# A nanobody against an alpha fucosidase A-like C-terminal domain

The target is the alpha fucosidase A-like C-terminal domain-containing protein from *Spirosoma telluris*, or possibly one domain of it.

Target sequence: MLLQSQGDAIELLPALPVDLPHGNIKGICARGGFVLNFNWKNDTLDRVEVTSKAGGVCRLQYHNKIIEINTVKGGTYYFDGMLKKV

Starting nanobody, numbered sequentially along the chain: QVQLVESGGGSVQAGGSLRLSCAASGSVSSIRAVGWFRQAPGKEREGVAALLLSSRYPYYADSVKGRFTVSLDNAKNTVYLQMNSLKPEDTALYYCAALRTSEIDLDNPEEYDYWGQGTQVTVSA

Every structure, contact and binding outcome described here comes from a computer model; none was measured in a laboratory.

## CDR3 and CDR2 near Glu68 and Lys65

The first mutant carries Glu110Ser, late in the binder's CDR3 loop. The template, meaning the best design so far, is here the starting nanobody, and its Glu110 has no steady contact with the target. The predicted binding outcome for Glu110Ser, with the template as the point of comparison, is a wash. Ser110 has no steady contact either, so swapping a charged side chain for a small polar one probably changes little at the interface. The template stays as it was.

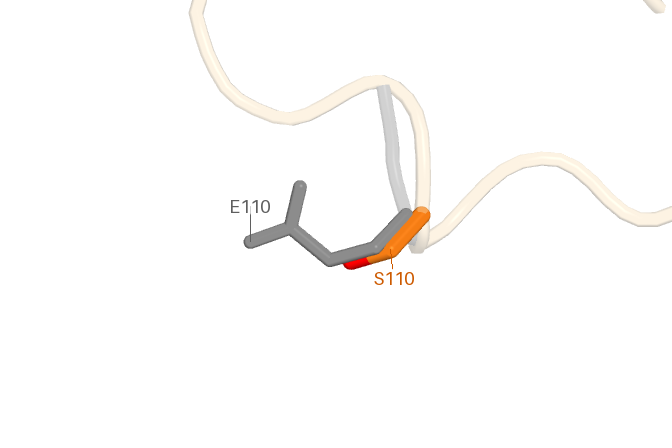
Close-up of Glu110Ser, with the old side chain in gray and the new one in orange; no target residue, which would be blue, is close enough to be drawn. In every panel, a dashed line is a polar contact in that particular model; the discussion ignores those that don't recur across predictions.

The next edit is Ser55Asp, in the binder's CDR2. Ser55 hydrogen-bonds to the target's Glu68. Were the binder to take on Ser55Asp, the predicted result would be a large loss of binding. The model gives no pose for Asp55 that can be trusted, so its new contacts can't be read. A likely reason is charge: Asp and Glu68 are both negative and should repel each other. The edit is dropped.

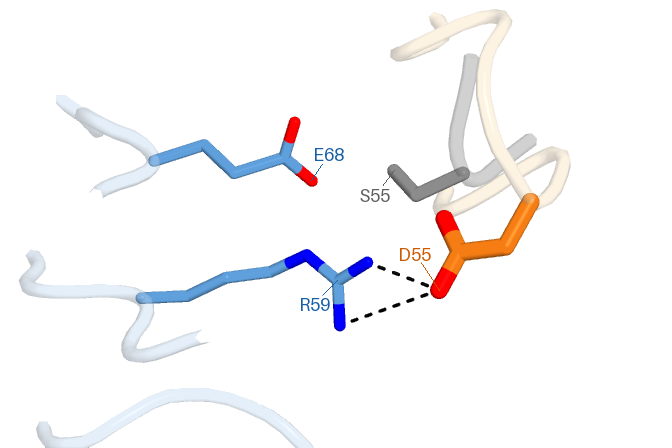
Close-up of Ser55Asp, with the target's Arg59 and Glu68.

Asp105Ser moves back to CDR3, where the binder's Asp105 lies against the target's Lys65. Following this edit, the target is predicted to be bound worse than by the template. Again the model offers no reliable pose for the new side chain. Ser is smaller and uncharged, so it has less to offer a positively charged lysine, which may explain the drop. Asp105 stays.

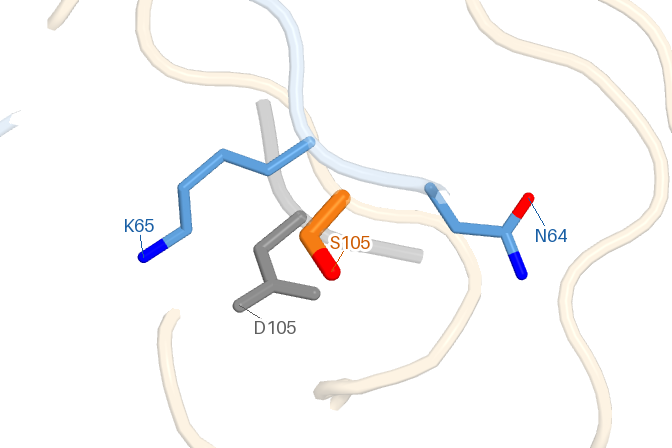
Close-up of Asp105Ser, with the target's Asn64 and Lys65.

## The middle of CDR3, and Tyr59

Ile104Tyr changes a CDR3 residue that does two things in the template: its backbone hydrogen-bonds with the backbone of the target's Ile66, and its side chain packs against that same residue. The predicted outcome for Ile104Tyr, compared with the template, is a wash. Tyr104 keeps both contacts. Around it, the binder's Ser102 and Glu103 gain polar contacts with the target's Glu68 and Lys65, while the binder's Tyr59 loses its contacts with Gln61 and the backbone of His63. Tyr is large but still has an aromatic face to lay on Ile66, which may be why it is tolerated. The template keeps Ile104.

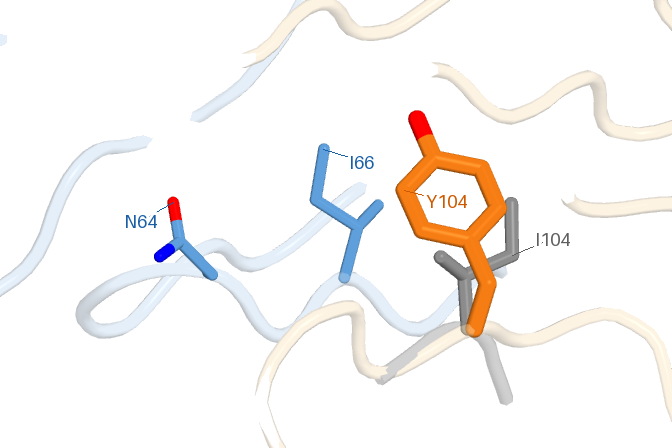
Close-up of Ile104Tyr, with the target's Asn64 and Ile66.

Glu103Leu replaces the CDR3 neighbor. Glu103 packs on the target's Ile67 and forms a salt bridge with its Lys84. Were the binder to take on Glu103Leu, the predicted result would be an improvement in binding. Leu103 gives up the salt bridge but packs on Ile67, Leu83 and Lys84. The greasy side chain probably suits Ile67 and Leu83 better than a charged one does. The edit is kept, and the template now carries Leu103.

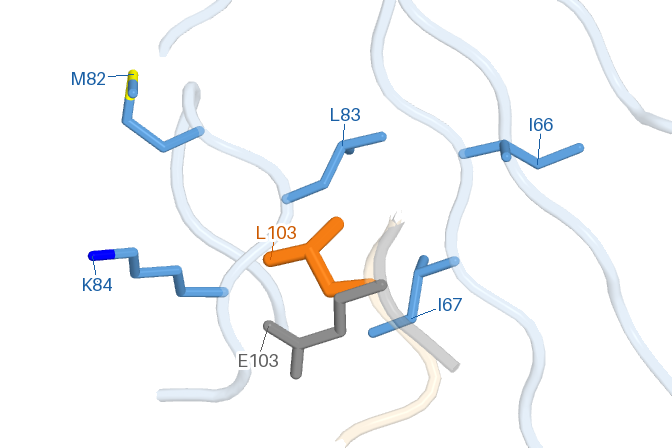
Close-up of Glu103Leu, with the target's Ile66, Ile67, Met82, Leu83 and Lys84.

Tyr59Thr goes to CDR2. In the template, Tyr59 hydrogen-bonds to the target's Gln61, Asn64 and the backbone of His63, and packs on Gln61, Asn64 and Ile66. Following Tyr59Thr, the target is predicted to be bound about as well as by the template. Thr59 does little more than graze Ile66. The contacts don't explain how so much can be lost at so little predicted cost. Tyr59 remains in the template.

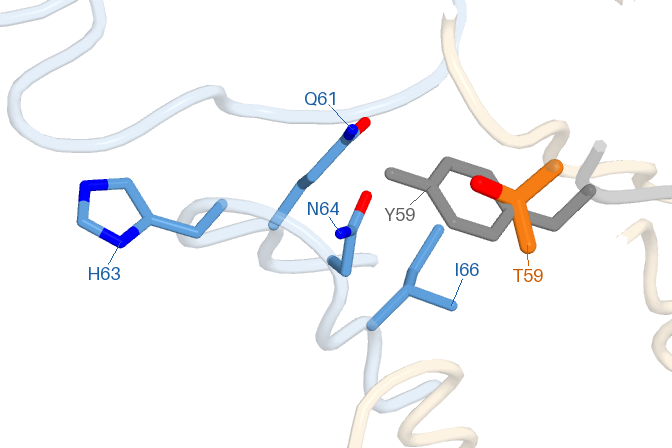
Close-up of Tyr59Thr, with the target's Gln61, His63, Asn64 and Ile66.

## Facing Glu68

Ser102Asn is a CDR3 edit. Ser102 shares a backbone-to-backbone hydrogen bond with the target's Glu68 and packs against it. The predicted binding outcome for Ser102Asn, set against the template, is a gain. Asn102 makes the same two contacts, and elsewhere the binder's Glu111 loses a salt bridge with the target's Lys84. The listed contacts therefore don't account for the gain, though Asn is a larger polar side chain and may simply cover more of the surface. The edit is kept, so the template now has Asn102 and Leu103.

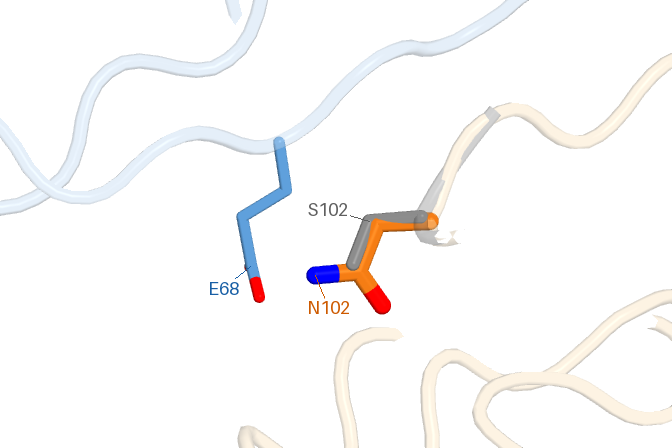
Close-up of Ser102Asn, with the target's Glu68.

Asn102Asp tests a negative charge at the same spot, where Asn102 has the backbone hydrogen bond and the packing on Glu68 just described. Were the binder to take on Asn102Asp, the predicted result would be no real change in binding. Asp102 keeps the backbone hydrogen bond but no longer packs on Glu68, and the salt bridge between the binder's Glu111 and the target's Lys84 returns. Like charges might be expected to hurt here, but the prediction shows no clear penalty. Asn102 stays.

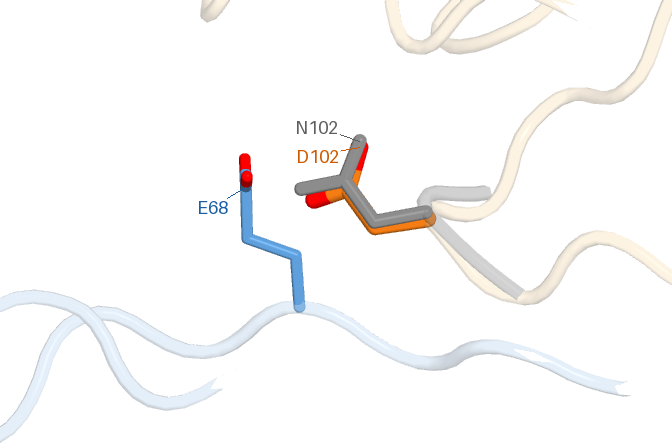
Close-up of Asn102Asp, with the target's Glu68.

Ser54Tyr puts a large aromatic residue in CDR2, where Ser54 makes only marginal contact with the target's Glu68. Following Ser54Tyr, the target is predicted to be bound about as well as by the template. Tyr54 finds no steady contact of its own, while the Glu111 to Lys84 salt bridge appears again. Extra size probably brings little where the side chain has no steady partner. The template is unchanged.

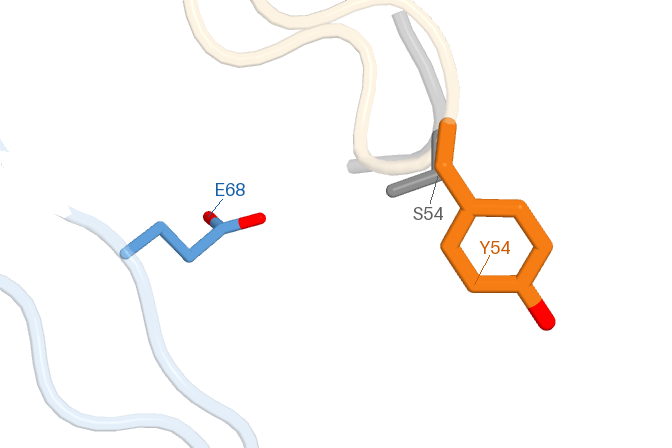
Close-up of Ser54Tyr, with the target's Glu68.

## CDR3 from Ile67 to Asn64

Leu103Asn revisits the position where Leu103 packs on the target's Ile67, Leu83 and Lys84. The predicted outcome for Leu103Asn, with the template as the reference, is a loss. Asn103 still packs on Ile67 and its side chain hydrogen-bonds to the backbone of Leu83, and the Glu111 to Lys84 salt bridge forms too. These polar gains apparently don't make up for the smaller greasy contact. Leu103 stays.

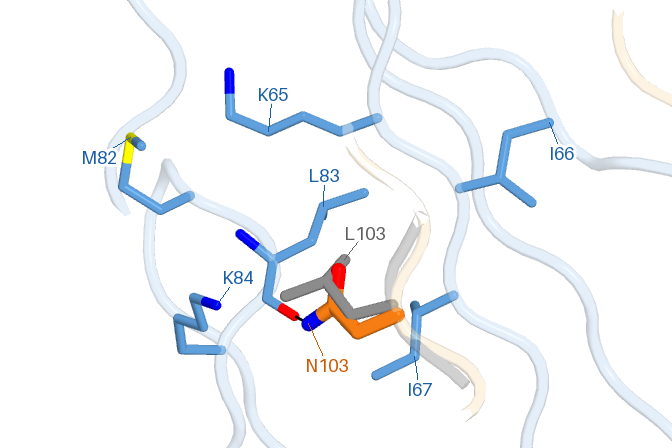
Close-up of Leu103Asn, with the target's Lys65, Ile66, Ile67, Met82, Leu83 and Lys84.

Ile104Val trims the CDR3 side chain that packs on the target's Ile66, beside the backbone hydrogen bond to that residue. Were the binder to take on Ile104Val, the predicted result would be no real change in binding. Val104 keeps both contacts, although the binder's Tyr59 loses its hydrogen bond to the target's Asn64. Val is slightly smaller but just as greasy, which likely explains the tie. The template keeps Ile104.

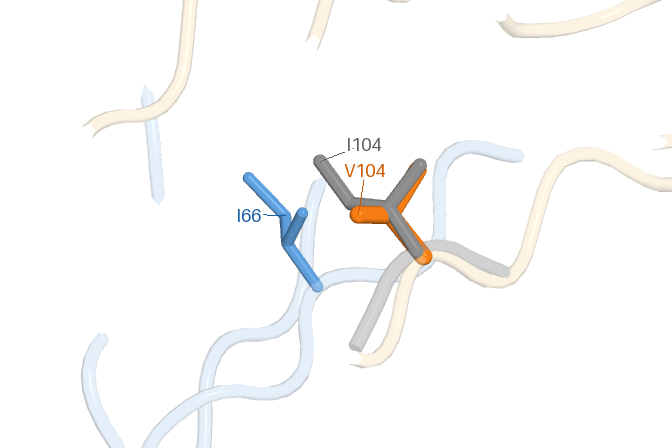
Close-up of Ile104Val, with the target's Ile66.

Asp107Ala alters a CDR3 residue that hydrogen-bonds to the target's Asn64 and packs on it. Following Asp107Ala, the target is predicted to be bound worse than by the template. Ala107 still packs on Asn64 but cannot hydrogen-bond through its side chain. The binder's Tyr59 also loses its hydrogen bond to Asn64, while Asn102 gains one to the backbone of Glu68. Losing polar partners for Asn64 is the likely cause. Asp107 stays.

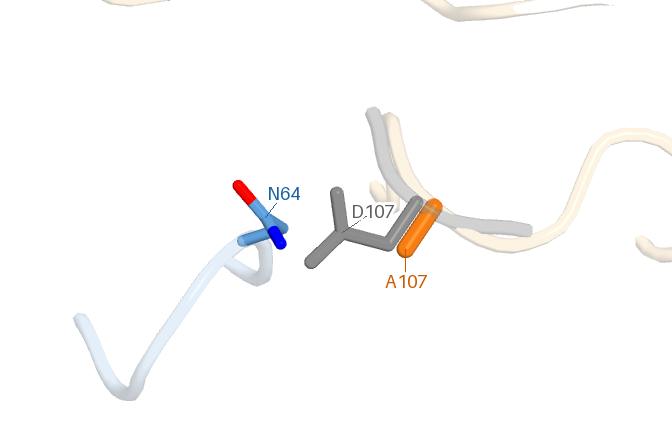
Close-up of Asp107Ala, with the target's Asn64.

Asp107Tyr tries a bulky aromatic in place of the same Asp107, with its hydrogen bond to and packing on the target's Asn64. The predicted binding outcome for Asp107Tyr, relative to the template, is a large loss. Tyr107 packs on Asn64 without the hydrogen bond. Tyr is also much larger than Asp, and may be hard to fit here. The edit is dropped.

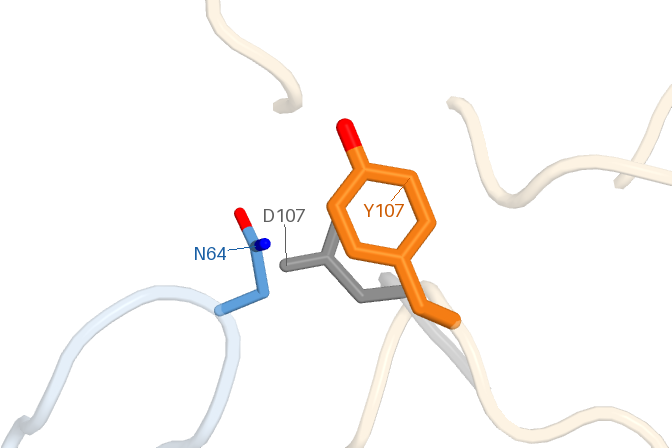
Close-up of Asp107Tyr, with the target's Asn64.

## The CDR2 aromatics and Ile104

Tyr57Phe removes a hydroxyl from a CDR2 residue that packs on the target's Asp8, Arg59 and Ile66. Were the binder to take on Tyr57Phe, the predicted result would be no real change in binding. Phe57 packs on the same three residues, and the Glu111 to Lys84 salt bridge appears once more. The aromatic ring seems to do the work, with the hydroxyl adding little. Tyr57 stays.

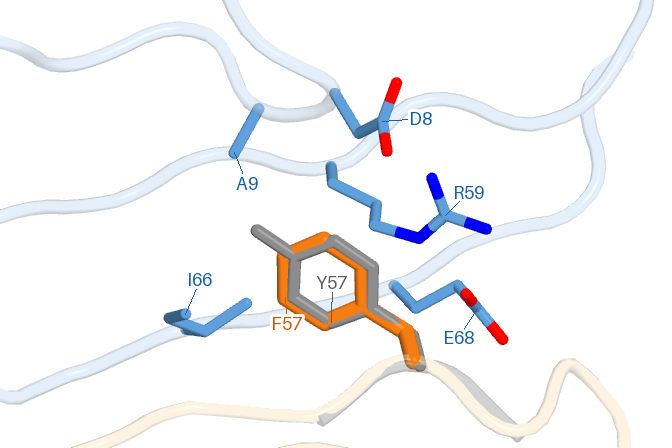
Close-up of Tyr57Phe, with the target's Asp8, Ala9, Arg59, Ile66 and Glu68.

Ile104Lys places a positive charge where Ile104 packs on the target's Ile66 and holds the backbone hydrogen bond. Following Ile104Lys, the target is predicted to be bound far worse than by the template. The model settles on no dependable pose for Lys104. A charged side chain is a poor match for greasy Ile66, which fits the easy acceptance of Tyr and Val at this position. Ile104 stays.

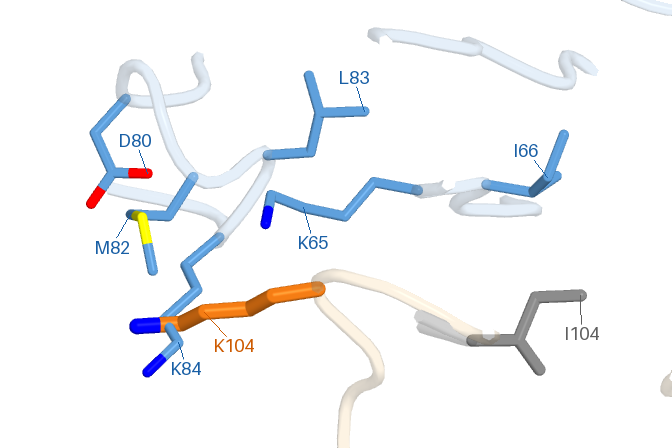
Close-up of Ile104Lys, laid onto the earlier design's pose, with the target's Lys65, Ile66, Asp80, Met82, Leu83 and Lys84.

Tyr59Phe returns to the CDR2 residue that hydrogen-bonds to the target's Gln61, Asn64 and the backbone of His63, and packs on Gln61, Asn64 and Ile66. The predicted outcome for Tyr59Phe, measured against the template, is a gain. Phe59 gives up every one of those hydrogen bonds, keeps the packing and adds Lys65 to it. The likely reading is that a purely greasy ring suits this patch better than one carrying a polar hydroxyl. The edit is kept.

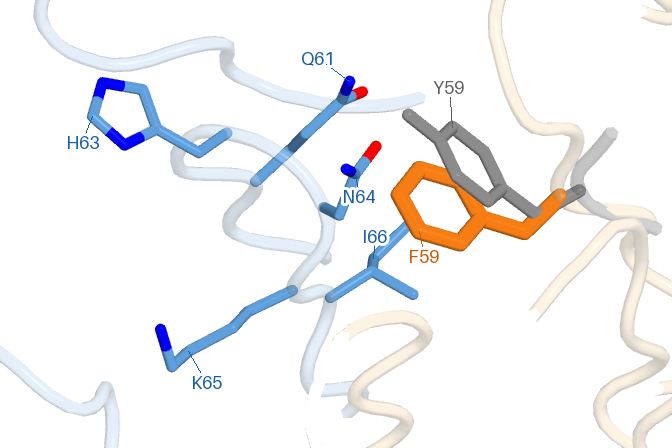
Close-up of Tyr59Phe, with the target's Gln61, His63, Asn64, Lys65 and Ile66.

## The complete interface

The best design overall combines Tyr59Phe, Ser102Asn and Glu103Leu, and is predicted to bind far better than the starting nanobody.

Final nanobody: QVQLVESGGGSVQAGGSLRLSCAASGSVSSIRAVGWFRQAPGKEREGVAALLLSSRYPFYADSVKGRFTVSLDNAKNTVYLQMNSLKPEDTALYYCAALRTNLIDLDNPEEYDYWGQGTQVTVSA

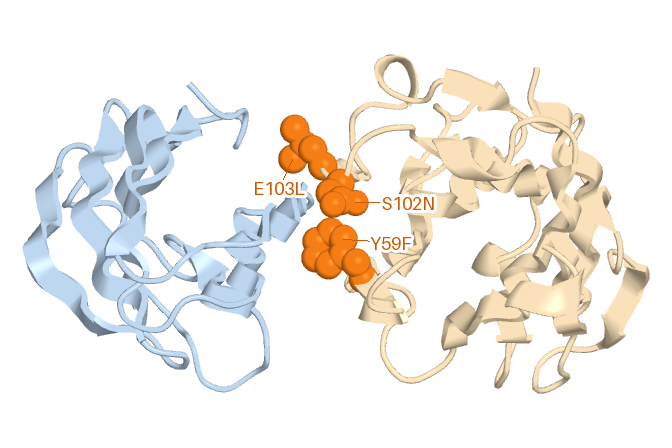
The whole final complex, with the target in pale blue, the binder in pale orange and the side chains that differ from the start as orange spheres.

## What this target wants from a binder

The predictions favor a CDR3 that runs along the target from Glu68 to Asn64, pairing backbone to backbone at binder positions 102, 104 and 106. Position 103 wants a greasy side chain against Ile67 and Leu83: Leu is predicted to beat both Glu and Asn. Position 104 accepts Ile, Val or Tyr over Ile66, but not Lys. Position 105 favors Asp over Ser beside Lys65, and position 107 favors Asp beside Asn64, with Ala worse and Tyr much worse.

In CDR2, an aromatic at 57 packs well with or without its hydroxyl, and Phe is the best choice tried at 59, though Tyr and Thr come out about even there. Ser55 should keep its hydrogen bond to Glu68, and Asp is best avoided at that position. Negative charge near Glu68 is not always costly, however, since Asp at 102 is predicted to match Asn, and both rank above Ser at least indirectly.

Finally, counting polar contacts is a poor guide. The salt bridge between the binder's Glu111 and the target's Lys84 comes and goes without tracking predicted binding, and two of the three edits kept give up polar contacts of their own for greasy packing.